Mutating a minibinder against a stress-response A/B barrel protein

The target, a stress-response A/B barrel domain-containing protein from Bacteroidota, or possibly one domain of it: MENRRKFMKKMAAGLAATGLVSVSATTEAANSPMKKVFVHHVFFWLKEPKNAEARKAFEKGIHALVKVPQIQSYHIGTPVESPREVVDDSFTYSYIAFFKNGADQDIYQTHPIHLKFVEDCQHLWEKVIVYDAIN

The starting design, a 66-residue minibinder: SEEERALIRELAALLKENAKRPDTLFSRMIRGFVRIFIRLHRAGDKERSMRVLKFAVRVLRKPLAQ

Modelled complex:
């Protein structure tokens, strides 16, 4: 079985041979700042955070929500427990989505998928906090 | 359209009834969408305004909104 390193070298050589692209076997730069994006970060506190059925219903809803086409990338996670006081680990779910700009986020807010998520799932949470940010 | 005007009248009635109940996270969320509807309607965005209007009416009709 050809390992990933050898496969990437063969692909890079093939693309370079076309004369249409310059390719490297290196990975992307990890320390580069993100291009301009609209960050939509939402924290949810469920009414019953230890109820397995409530969690399954929420996860089903949020994983459907991320299919909105305007979302460039996303993360859905749970808190990391921390003894550090500045680390707030009281939420149930963290949801962050990246949009091209505020106009795309406006389209997301009124998108049928988003409206269905609110309709199906809003009864599951008791608190929500939203942080929207741009660069 | 006549459908839009009927839905607007129904929304107004539903909001009046909801206002008699304690303010909740749900109530604040719905008012947020009503403000979005008004903005889109004034901007002439018929498709998105109608979508939000139908959503607001639908969720306010449900027992959990009562």
């Amino acid at each position: 079985m050809e390992n990933r390193r050898k496969f990437m070298k063969k692909m890079a050589a093939g693309l370079a041979a076309t004369g249409l692209v310059s390719v490297s076997a290196t990975t992307e730069a990890a320390n580069s700042p993100m291009k301009k994006v609209f960050v939509h970060h939402v924290f949810f506190w469920l009414k019953e955070p230890k109820n397995a059925e409530a969690r399954k219903a929420f996860e089903k809803g949020i994983h459907a929500l991320v299919k909105v086409p305007q979302i460039q990338s996303y993360h859905i996670g749970t808190p990391v427990e921390s003894p550090r006081e500045v680390v707030d680990d009281s939420f149930t779910y963290s949801y962050i989505a990246f949009f091209k700009n505020g106009a795309d986020q406006d389209i997301y807010q009124t998108h049928p998928i988003h409206l269905k998520f609110v309709e199906d799932c809003q009864h599951l949470w008791e608190k929500v906090i939203v942080y929207d940010a741009i660069n | 359209s006549e459908e839009e005007r009927a839905l607007i009248r129904e929304l107004a009635a539903l909001l009046k009834e909801n206002a008699k109940r304690p303010d909740t996270l749900f109530s604040r969320m719905i008012r947020g969408f009503v403000r979005i509807f008004i903005r889109l309607h004034r901007a002439g965005d018929k498709e998105r305004s109608m979508r939000v209007l139908k959503f607001a009416v639908r969720v306010l009709r449900k027992p959990l909104a009562q």

The site is a largely helical stretch of the target from D106 to V128. It offers nonpolar surface at P112, L115 and V118, polar side chains at T110, E119 and Q122, and a strand that includes E126 and K127. The binder faces it with its second and third helices. Throughout, residues numbered above 100 belong to the target and all others to the binder.

All structures and changes in binding here come from calculation, not experiment. Each step mutates the best design so far, called the incumbent, and is compared with it.

Problem 1. In the binder's third helix, R51 hydrogen-bonds to the backbone of target T110 and rests on P112 and L115, F55 lies against L115 and V118, and R58 forms a salt bridge with E119. What does R51Y+F55M+R58Y do?

Solution. Predicted binding is greatly reduced. The variant cannot be placed reliably on the target, and the loss cannot be assigned to any one of the three mutations.

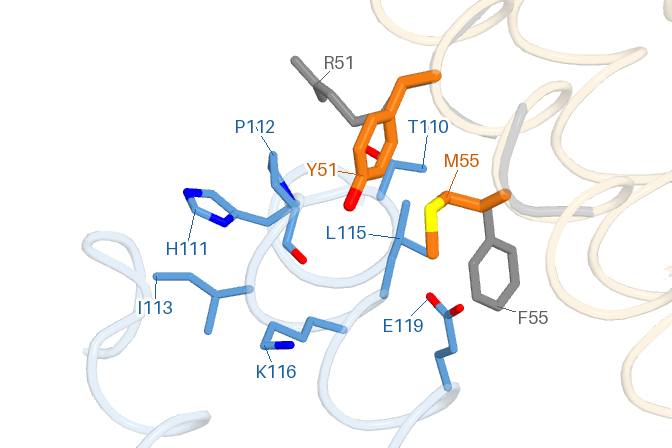
R51Y and F55M are overlaid on the incumbent's pose near target T110, P112, L115 and E119, with old side chains gray, new ones orange and target residues blue. Throughout, dashed lines are the polar contacts of just the one model drawn; some don't hold up in repeat predictions, and the text doesn't count them.

Problem 2. M29, in the second helix, touches target V118 and Q122. How does M29A fare?

Solution. It is predicted to be deleterious, and the binder's position becomes uncertain. Alanine is probably too short to cover the surface that methionine reaches.

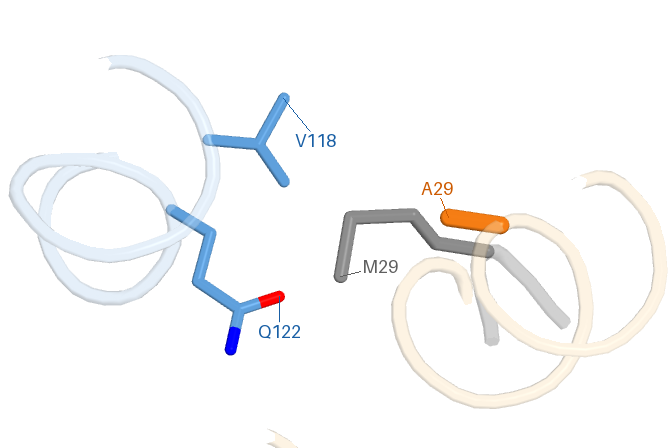
M29A is shown with target V118 and Q122.

Problem 3. The ring of F55 sits against target L115 and V118. What follows from F55D?

Solution. Predicted affinity falls sharply, and no dependable model of the complex emerges. Aspartate likely gives up nonpolar contact while placing a charge where it is costly to shed water.

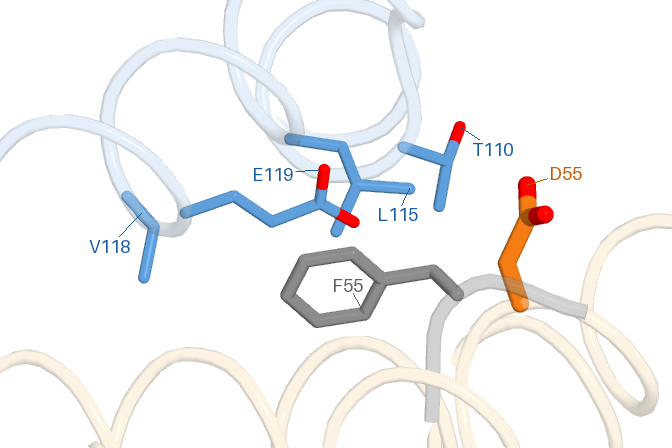
F55D is shown with target T110, L115, V118 and E119.

Problem 4. At the same contact with L115 and V118, what is the effect of F55Y?

Solution. The calculation strongly disfavors it and leaves the binding geometry unresolved. Tyrosine adds only a hydroxyl, which suggests that the tip of the ring has no spare room or no partner for a polar group.

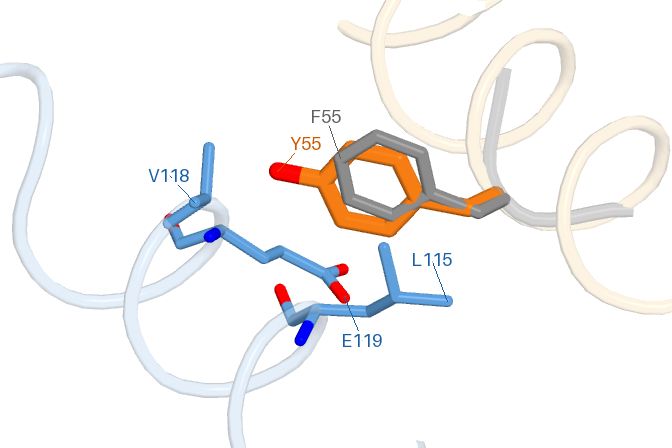
F55Y is overlaid on the incumbent's pose beside target L115, V118 and E119.

Problem 5. R51 bonds to the target backbone at T110 and lies along P112 and L115. What happens with R51M?

Solution. It is predicted to impair binding severely, with no trustworthy placement of the binder. Methionine keeps a long, flexible chain but cannot donate a hydrogen bond, so arginine's charged end probably matters.

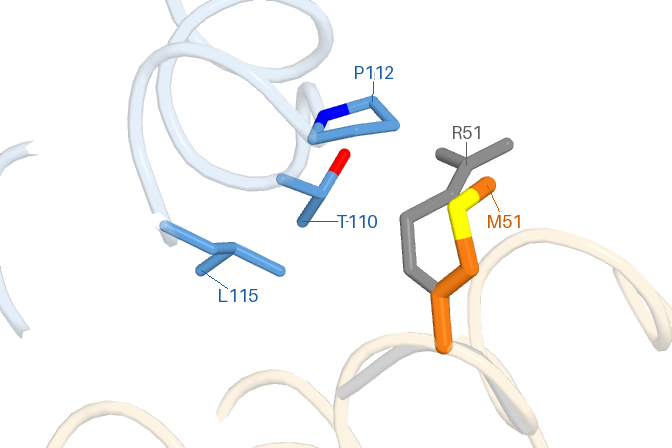
R51M is shown with target T110, P112 and L115.

Problem 6. V59, one helical turn beyond F55, touches target E119. How does V59M compare?

Solution. Predicted binding is improved, and the variant becomes the incumbent. M59 still meets E119, so no new partner explains the gain. Its longer chain may fit better along the glutamate's methylene groups.

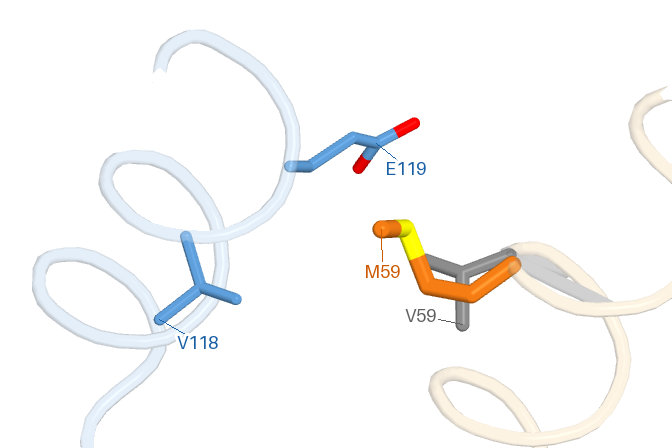
V59M is shown with target V118 and E119.

Problem 7. R48, in the third helix, only grazes target D106, I107 and T110. What does R48L do?

Solution. Predicted affinity falls. L48 brushes T110 alone. Arginine may supply a longer-range attraction to acidic D106, which would make it useful despite so little direct contact.

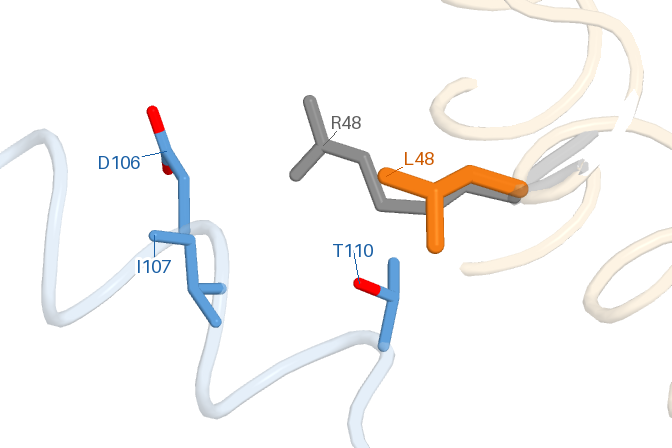
R48L is shown with target D106, I107 and T110.

Problem 8. L25, in the second helix, leans on the target strand at E126 and K127. What comes of L25V?

Solution. The mutation is favored by the calculation and joins V59M in the incumbent. V25 keeps the contact with E126 and gives up K127. A smaller side chain may sit more easily by the strand, though the contacts alone do not explain the gain.

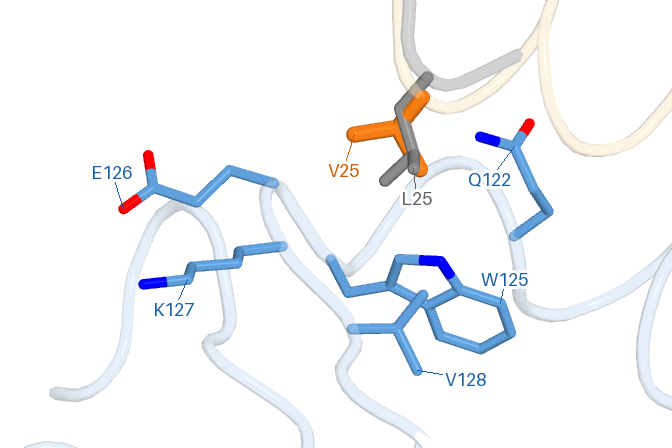
L25V is shown with target Q122, W125, E126, K127 and V128.

Problem 9. In the third helix, K62 forms a salt bridge with target E119, while A56 and P63 have no lasting contact with the target. How does A56L+K62R+P63E fare?

Solution. The combination is predicted to be beneficial, and all three mutations pass into the incumbent. R62 lies against E119 and hydrogen-bonds to its backbone in place of the salt bridge. M59 now also reaches V118, while R58 loses its packing against E119 but keeps its salt bridge. L56 and E63 make no consistent target contact. The new contacts may help, as may removing a proline from a helix, but the contributions cannot be separated.

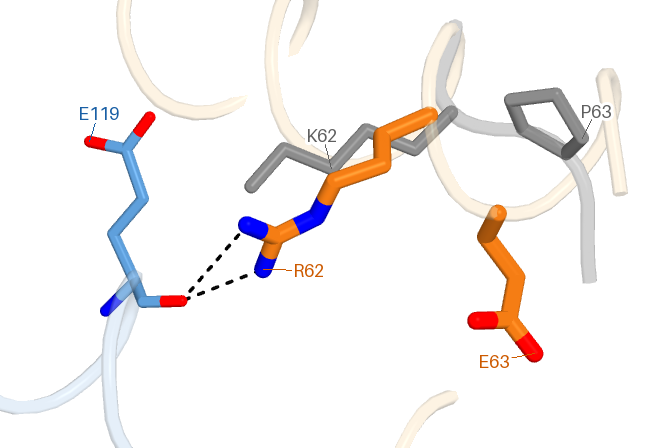
K62R and P63E are shown with target E119.

Problem 10. In this incumbent, F55 still covers target L115 and V118. What does F55M do on its own?

Solution. Predicted binding is reduced. M55 touches L115, V118 and also E119, and R58 gains packing against E119 as R62 loses it. A flexible chain probably covers this patch less well than a flat ring, even when it reaches more residues.

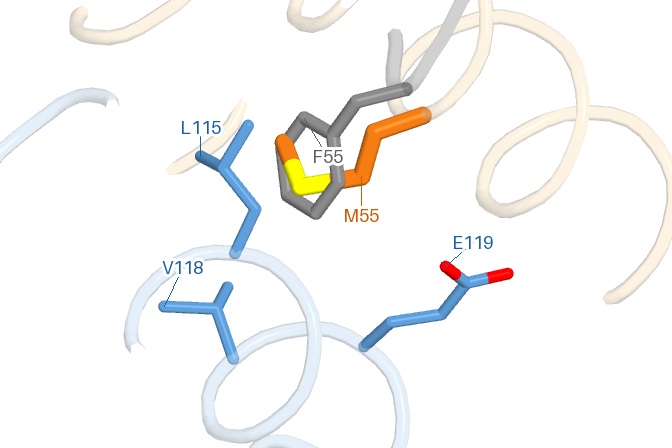
F55M is shown with target L115, V118 and E119.

Problem 11. R51 engages the T110 backbone, P112 and L115, R58 pairs with E119, and M59 rests on V118 and E119. What is the effect of R51Y+R58H+M59I?

Solution. Predicted affinity falls steeply. Y51 retains P112 and L115 but loses the backbone hydrogen bond. H58 touches E119 with a hydrogen bond replacing the salt bridge, and I59 merely skims V118, E119 and Q122. Any of these may contribute, and the lost backbone bond would fit the result for R51M.

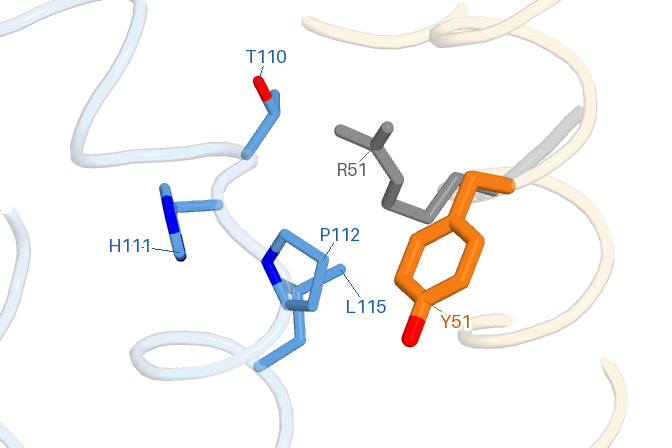
R51Y is shown with target T110, H111, P112 and L115.

Problem 12. F33 reaches target L115 and V118 from the second helix. How does F33L compare?

Solution. It is predicted to be highly deleterious. L33 holds no stable contact with the target, and M59 loses V118, although F55 picks up E119. Leucine apparently lacks the reach needed here, so being nonpolar is not enough.

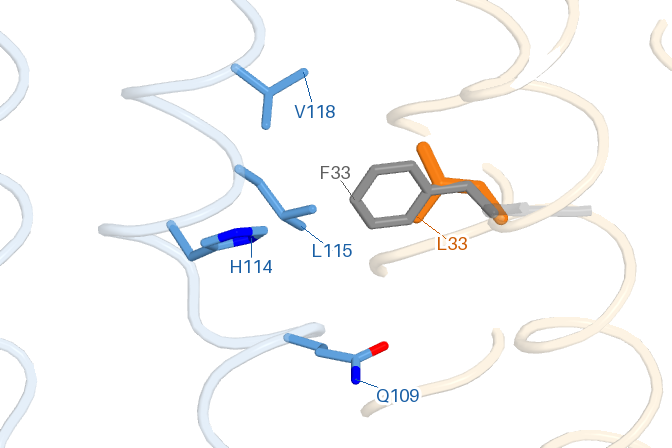
F33L is shown with target Q109, H114, L115 and V118.

Problem 13. F55 meets the same pair, L115 and V118, from the third helix. What happens with F55V?

Solution. The calculation heavily disfavors it. V55 keeps L115 but loses V118, and packing against E119 shifts from R62 to R58. Valine is likely too small to span both nonpolar residues.

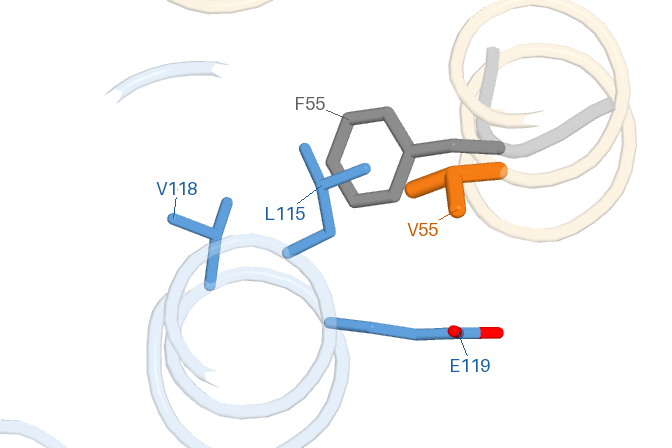
F55V is shown with target L115, V118 and E119.

Problem 14. T24 lies in a binder loop, and M50 and L56 lie in the third helix. None is in regular contact with the target. What does T24N+M50F+L56I do?

Solution. The set is predicted to be roughly neutral, so the incumbent stays. The new residues also fail to engage the target, which plausibly explains why so little changes.

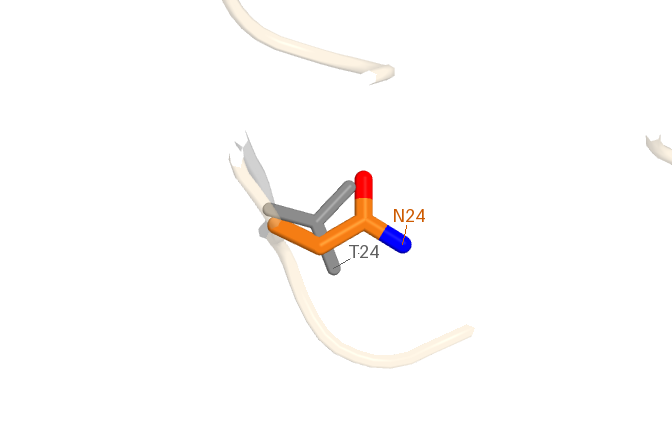
T24N is shown, with no target residue near enough to draw.

Problem 15. With F55 lying across target L115 and V118, what follows from F55L?

Solution. It is predicted to impair binding. L55 touches L115 and E119 but not V118, and R58 again takes over packing against E119 from R62. Leucine, like methionine, costs less than valine, suggesting that nonpolar bulk partly stands in for the ring.

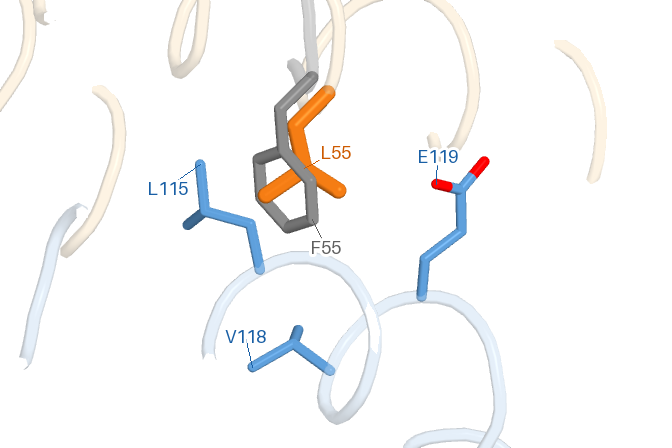
F55L is shown with target L115, V118 and E119.

Problem 16. R39, in the second helix, makes glancing contact with target D106. F55 covers L115 and V118, and M59 meets V118 and E119. How does R39E+F55V+M59K fare?

Solution. Predicted binding is much reduced, and the complex is too uncertain to read contacts from. F55V is very costly alone and could account for this. An acid near D106 or a charge beside V118 might add to the loss, but neither is isolated.

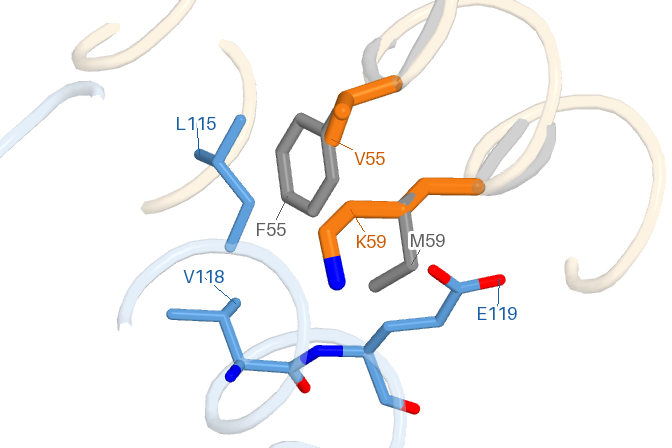
M59K and F55V are overlaid on the incumbent's pose near target L115, V118 and E119.

Problem 17. R58 forms a salt bridge with target E119. What is the effect of R58K?

Solution. Predicted binding is essentially unchanged, and the incumbent keeps R58. K58 preserves the salt bridge and lies against E119, so either positive side chain seems to serve.

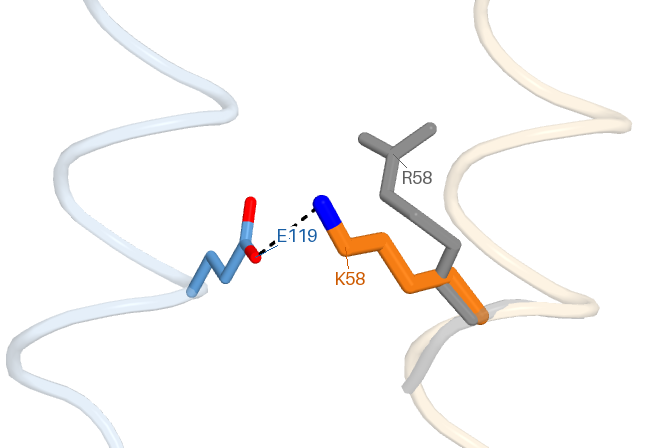
R58K is shown with target E119.

The best design overall carries L25V+A56L+V59M+K62R+P63E. Its predicted binding is greatly improved over the start, and its interface is modelled with confidence.

Its sequence: SEEERALIRELAALLKENAKRPDTVFSRMIRGFVRIFIRLHRAGDKERSMRVLKFLVRMLRRELAQ

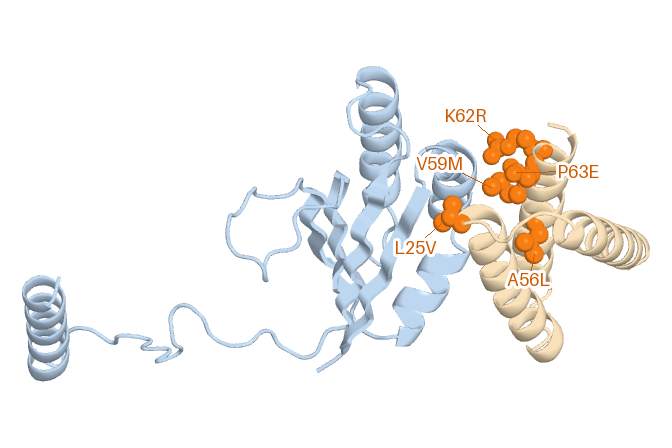
The final complex is shown with the target pale blue, the binder pale orange and the side chains that differ from the start as orange spheres.

The predictions favor a binder that covers target L115 and V118 with phenylalanines at positions 33 and 55. Every replacement tried at either position is disfavored, whether aliphatic, charged or as similar as tyrosine. Around this core they favor long nonpolar side chains: methionine over alanine at 29, against V118 and Q122, and methionine over valine at 59, against V118 and E119. At 25, beside E126, the smaller valine is preferred to leucine. F26 on Q122 and V52 on T110 also line the interface but are untested.

Among polar contacts, the calculation favors arginine at 51, where it can hydrogen-bond to the T110 backbone, and accepts arginine or lysine at 58, opposite E119. Arginine at 62, bonded to the E119 backbone, is favored in combination with L56 and E63, though its own share is unknown. The changes to avoid, by these predictions, are shrinking the nonpolar core, adding polarity at 55, and trading R51 or even the peripheral R48 for a nonpolar residue.